Scientist: The target is Glyoxalase-like domain-containing protein from Gordonia amarae.

Target sequence: MLELTDPEQKIQADDVRRTAEFWSAALGLSVSEAGDGAAALFDERHTVRMTVYPEQVGRQTLSKDTPIELRAYDTQDVVAAVERLTALGAGPLVGDSYPAHPGHASLTDPAGNVVSIRSALPAKPQ

Starting binder: MRRRLIVRVPLRDPDDPDSYVVIPLYEDEDGRLFLMILIVNSDGRVSVRWRRLTREEFERLARRLEELRRAQ

Modelled complex:
């Protein structure tokens, strides 16, 4: 199971619809218009879990440096998430080297926001 | 852009069953071809590499990966 760690994630995208569709498919969330060109993604309890805002000239309120953090159950689920998100349109980080971290992988969403996927279980001792 | 999985080859270390590599090959909607290499170490570390392929490289790698998959 792949879940957002934040109770409500706010992100920006130049293509709000495409980015919202990616996250809708990735997390199994429904999408609605939220005004001013934004999209809200909500769960079956009607709780908004993510809001995707348009990028606006001369206004910078959300940082792309802050990763969107996802939690998977174990390392196998981290690997499965990387594969599934890649099939949905996620991209690599800038550069081709990912430092080794226990149970941790990073990608970008279609808007270039950094996505961090972590195992909920601790890494095995080595 | 969505990508179609063409072939996926998991390769396990017989001496360390908690270590493995997964090599999926993808084609996107524009016909671009990609290799991804996921390296999973026994301590749970995950490394991901990604590289675009020419058609010739893709065909060669796909044949090689099918051979390795059958050998397992």

Colleague: None of these binders has been made or tested, so all structures and binding effects are predictions.

Scientist: What does R8P/R45H do to the binder?

Colleague: It ranks far lower than the start. Binder R8 lies against target E83 and forms a salt bridge with it, while R45 only grazes the target's 100–103 loop. The variant cannot be placed reliably. Proline removes the charge and suits a strand poorly, which may explain the drop, though R45H could contribute.

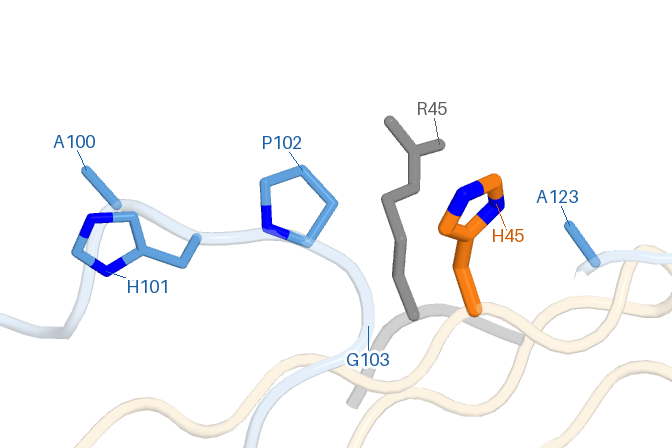
R45H near target A100, H101, P102, G103 and A123, with the old side chain gray, the new one orange and target residues blue. In every panel, a dashed line is a polar contact in that particular model; the text counts only contacts that most of the models share.

Scientist: And R3P/L38A, again on the starting design?

Colleague: Predicted affinity falls sharply. Binder R3 hydrogen-bonds to the backbone of target T86, A87 and A90, and L38 covers target V79, V82 and E83. The new pose is uncertain, but proline cannot donate hydrogen bonds and alanine covers little surface, so either could be costly.

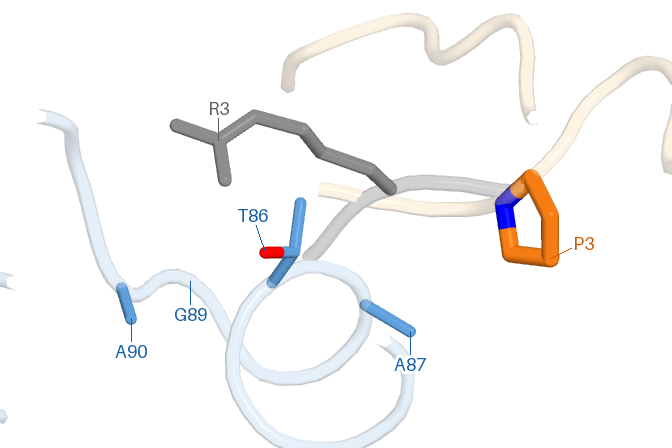
R3P, laid onto the earlier design's pose, beside target T86, A87, G89 and A90.

Scientist: How about D18H/V46I?

Colleague: It ranks about level with the start and is not kept. Binder position 18 loses its salt bridge to target K124. Isoleucine at strand position 46 retains valine's contacts with target V79 and A105 and also reaches T75, V78 and G103. The changes may offset each other, or both may matter little.

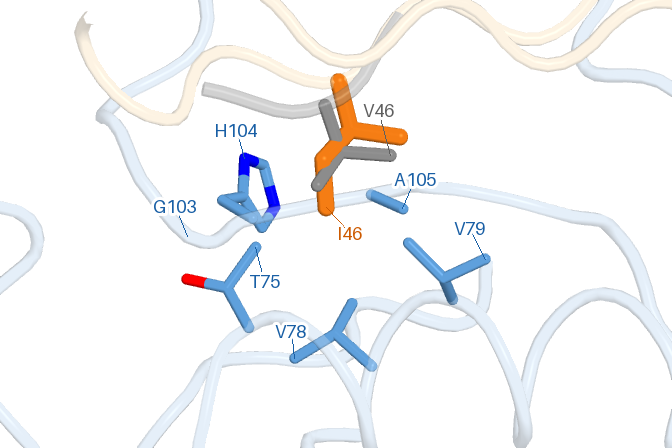
V46I among target T75, V78, V79, G103, H104 and A105.

Scientist: What happens with R3E/G44L?

Colleague: That is a much poorer predicted binder, with no dependable placement. Binder R3 meets the backbone at the end of a target helix, where exposed carbonyls would tend to repel glutamate. Binder G44 makes a backbone hydrogen bond with target G103, and leucine might crowd that approach.

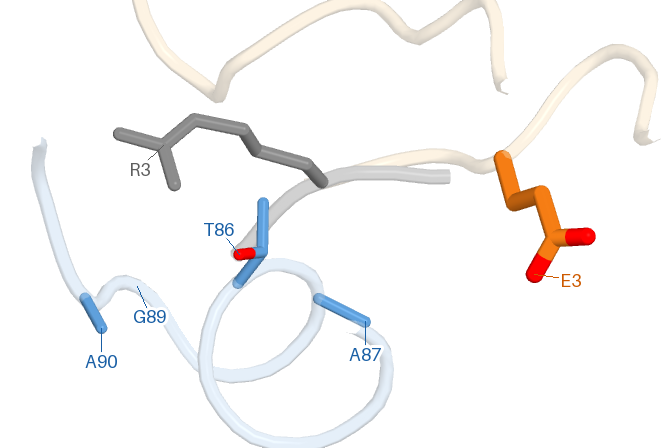
R3E, laid onto the earlier design's pose, near target T86, A87, G89 and A90.

Scientist: And Y26K/D43N?

Colleague: The variant ranks far lower. Binder Y26 rests its ring on target T86 and A87 and hydrogen-bonds to the E83 backbone, while D43, in a loop, touches target Q126. The new arrangement is unresolved. Flexible lysine may replace that ring poorly, but D43N cannot be ruled out as a cause.

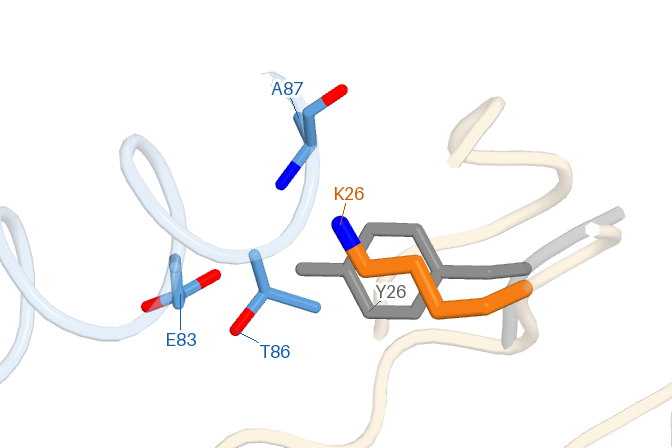
Y26K, laid onto the earlier design's pose, with target E83, T86 and A87.

Scientist: What does R3D/G44T give?

Colleague: A steep fall in predicted affinity, and no trustworthy pose. Again an acid replaces the binder arginine that bonds to the target helix end, and a side chain is added where G44 meets target G103. Because these changes arrive together both times, their effects remain entangled.

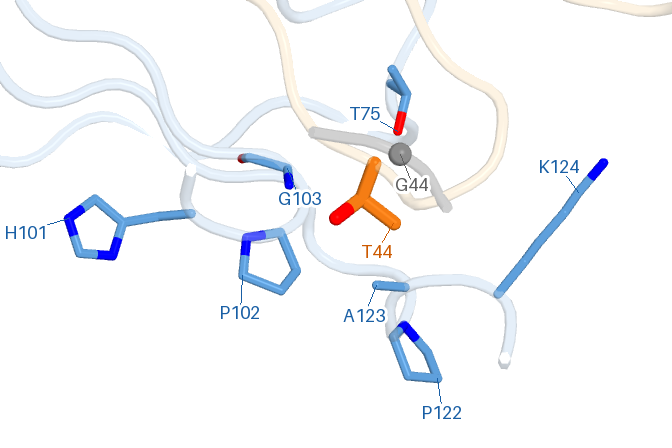
G44T, laid onto the earlier design's pose, with target T75, H101, P102, G103, P122, A123 and K124.

Scientist: How does R2I/R3K fare?

Colleague: It is a far poorer predicted binder, and its position on the target is unclear. Binder R2 leans against target L88, next to R3's hydrogen bonds. Lysine preserves the charge at position 3 but may miss the bonding geometry, or branched isoleucine may disturb the loop. The starting design is still the best design so far.

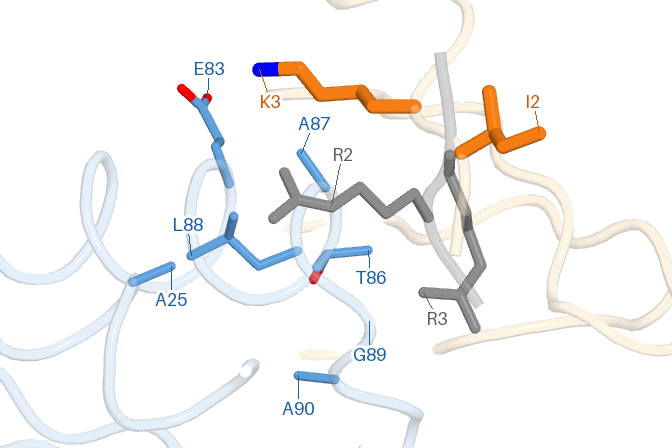
R3K and R2I near target A25, E83, T86, A87, L88, G89 and A90.

Scientist: What about M1S/P24L?

Colleague: Predicted affinity rises, making this the best design so far. Binder position 1 only skims target R18, L88 and G89, before and after. At strand position 24, proline scarcely reaches target E83, whereas leucine sits against it. Binder M36 loses touch with E83, while S47 and R49 gain contact with target Y98. Leucine may improve both the strand and the fit, though its effect is not isolated.

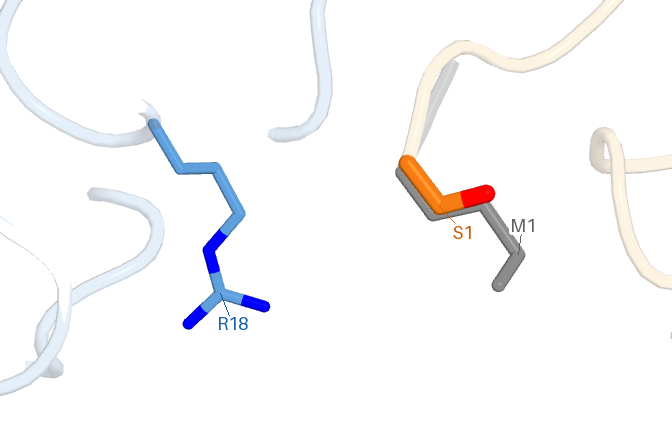
M1S beside target R18.

Scientist: With those carried forward, what does R3N/L38I do?

Colleague: It ranks higher and becomes the best design so far. Binder N3 gives up arginine's contact with target G89 but keeps the hydrogen bonds to the T86, A87 and A90 backbone, so positive charge is not required there. Binder I38 touches target V82 and E83 and regains V79, which leucine no longer reached. Its branched shape plausibly suits the strand.

Elsewhere, binder E29 gains a salt bridge with target R18, F34 meets T86, and D43 forms a backbone hydrogen bond with K124. Target Y98 loses its contact with S47 and a hydrogen bond with R49. Neither mutation can take sole credit.

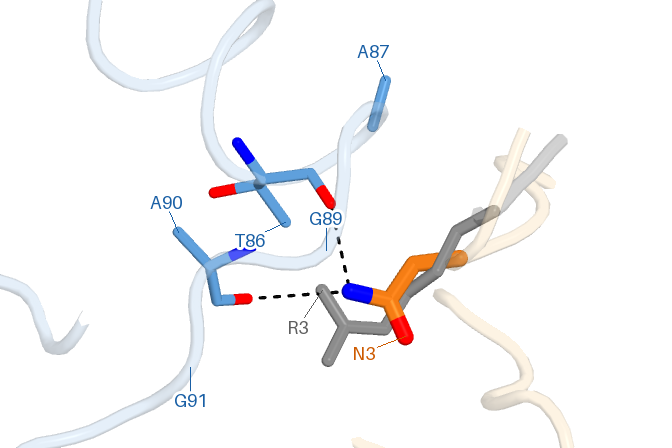
R3N with target T86, A87, G89, A90 and G91.

Scientist: On that design, how is R45Y/W50F?

Colleague: Predicted affinity is essentially unchanged, so neither mutation stays. Binder Y45 settles against target G103, which arginine hardly touched. At strand position 50, phenylalanine keeps tryptophan's contacts with target G91, P92 and L107 but loses T86. Binder S47 also loses its hydrogen bond to G103, and R49 its contact with Y98. The smaller ring seems adequate in this pairing.

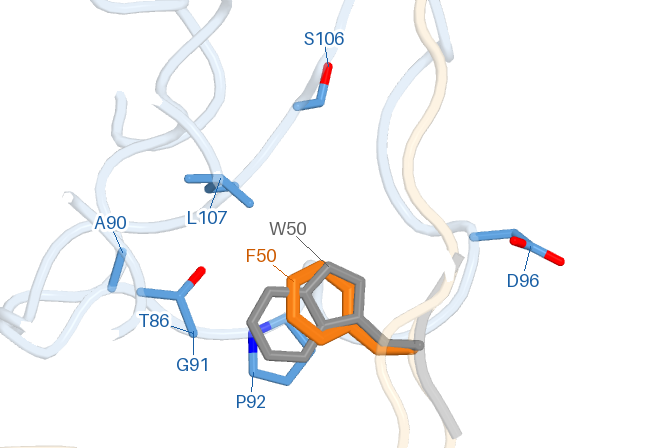
W50F with target T86, A90, G91, P92, D96, S106 and L107.

Scientist: And L11I/S47G?

Colleague: It ranks about the same and is set aside. Binder position 11 makes no lasting contact with either side chain. Glycine at 47 loses serine's hydrogen bond to the target G103 backbone, and binder R49 leaves target Y98. Those interactions appear dispensable.

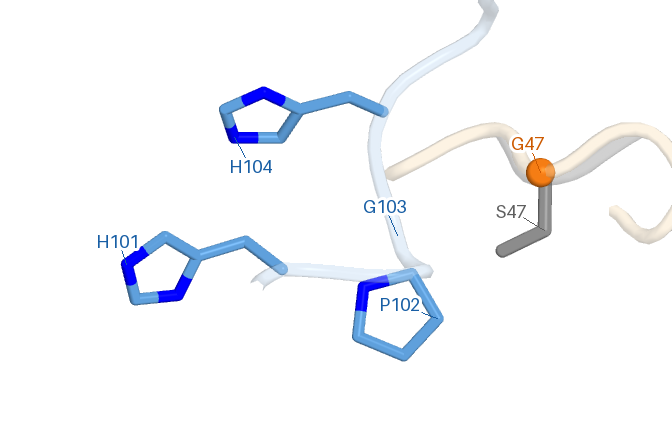
S47G beside target H101, P102, G103 and H104.

Scientist: What comes of V40Y/W50L?

Colleague: A much poorer predicted binder, without a credible pose. Binder V40 only brushes target T75 and V79, and tyrosine may be too bulky there. Binder W50 spans target T86, G91, P92 and L107, and leucine lacks the flat face that tryptophan and phenylalanine offer. Either could account for the loss.

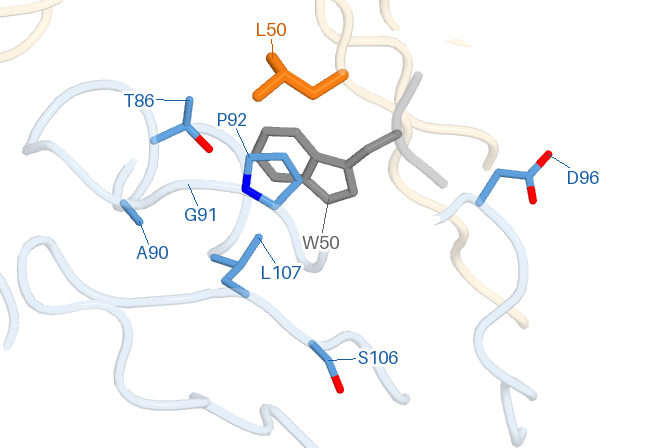
W50L with target T86, A90, G91, P92, D96, S106 and L107.

Scientist: How about F34W/R45Y?

Colleague: The ranking hardly moves, and the variant is not adopted. The larger ring at binder position 34 trades target T86 for P92, and Y45 lies against target G103 and A123. Binder V46 gains a backbone hydrogen bond with G103, while S47 loses its bond there and R49 loses Y98. Contacts seem to be exchanged without net benefit.

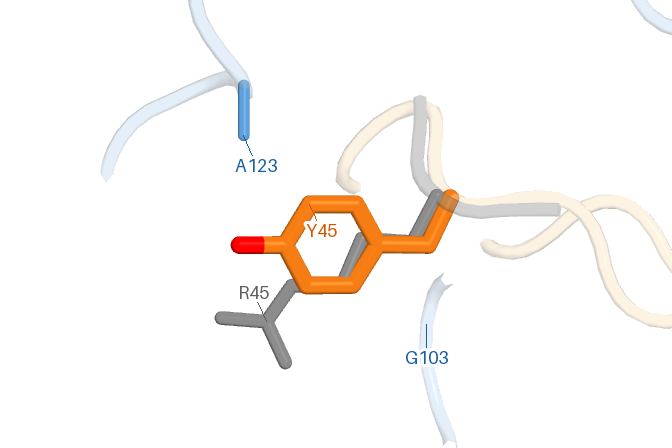
R45Y beside target G103 and A123.

Scientist: And R45Y/R64I?

Colleague: It is a comparable predicted binder, so the best design so far stands. Binder Y45 now touches target P102, G103 and A123, while position 64, in the binder's helix, has no stable contact either way. Binder F34, S47 and R49 lose their interactions with target T86, G103 and Y98, respectively. In each pairing, tyrosine at 45 adds contact without raising the rank.

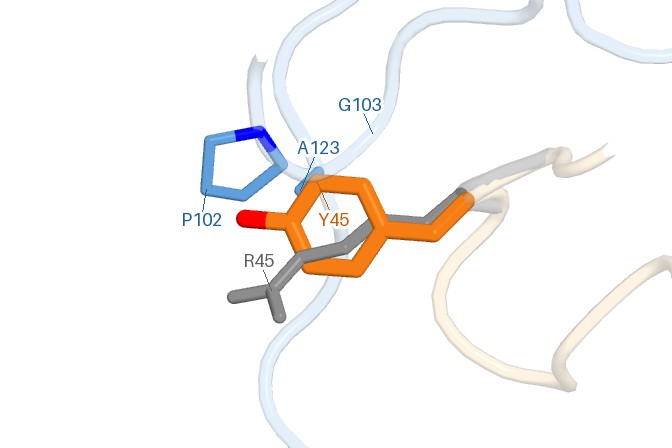
R45Y with target P102, G103 and A123.

Scientist: What does D18P/S47Q do?

Colleague: Predicted affinity drops a long way, and the pose becomes unreliable. Binder D18 no longer holds the target in the best design so far, but proline could distort its loop. Since glycine is tolerated at 47, losing the hydrogen bond to target G103 is an unlikely explanation on its own. Glutamine's bulk might interfere, but the contacts do not settle it.

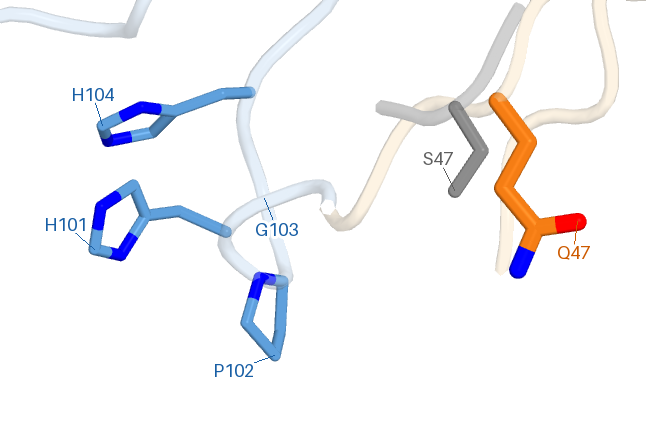
S47Q near target H101, P102, G103 and H104.

Scientist: And R51H/R52I?

Colleague: It ranks about equally and is not carried forward. Binder position 51 loses a marginal contact with target D96. Position 52 loses its salt bridge to D96, and isoleucine merely grazes target P92. That charge pair apparently contributes little.

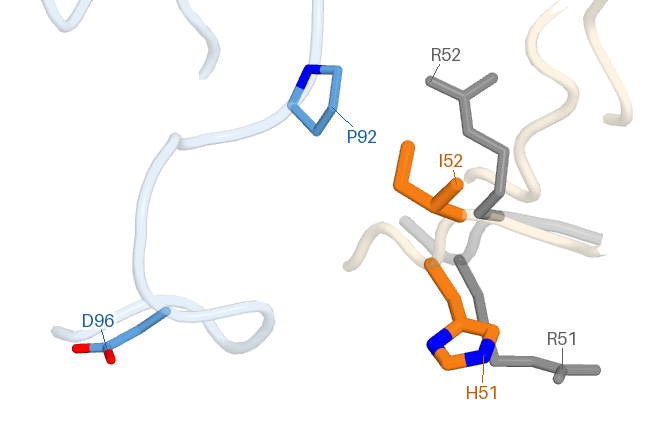
R52I and R51H near target P92 and D96.

Scientist: Which design is best overall?

Colleague: The one carrying M1S/R3N/P24L/L38I. It ranks far higher than the start, and its interface is predicted with confidence.

Final binder: SRNRLIVRVPLRDPDDPDSYVVILLYEDEDGRLFLMIIIVNSDGRVSVRWRRLTREEFERLARRLEELRRAQ

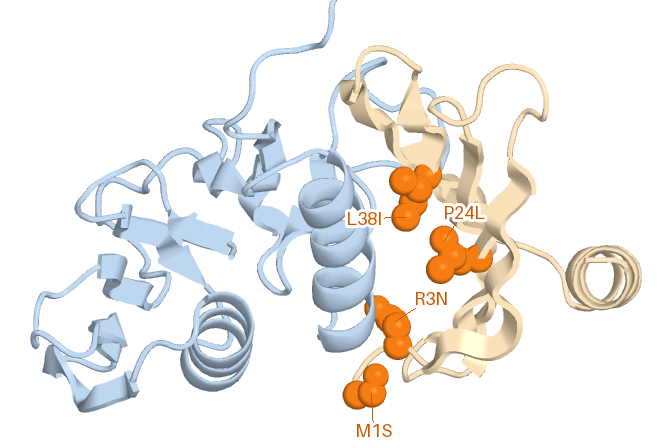
The final complex, with the target pale blue, the binder pale orange and side chains that differ from the start as orange spheres.

Scientist: So what does this target want from a binder?

Colleague: The predictions favor a sheet of mostly hydrophobic side chains over the target helix bearing V79, V82, E83 and T86. Binder L24, M36, I38, V46 and V48 supply that surface, joined by the rings of Y26 and F34. An aromatic residue at binder position 50 covers target G91, P92 and L107. Around this core, the favored design has R8 paired with target E83, asparagine at 3 hydrogen-bonding to the backbone at the helix end, and small residues at 44 and 47 beside the target's G103 loop.

The salt bridges to target K124 and D96 look expendable, and extra contact from binder position 45 brings no predicted gain. The predictions argue against proline at binder positions 3, 8 or 18, acids at 3, and the R2I/R3K combination. They also disfavor added bulk at 40, 44 or 47, alanine at 38, and losing the ring at 26 or 50. Every variant carries a pair of mutations, so these cautions apply most firmly to the combinations tried.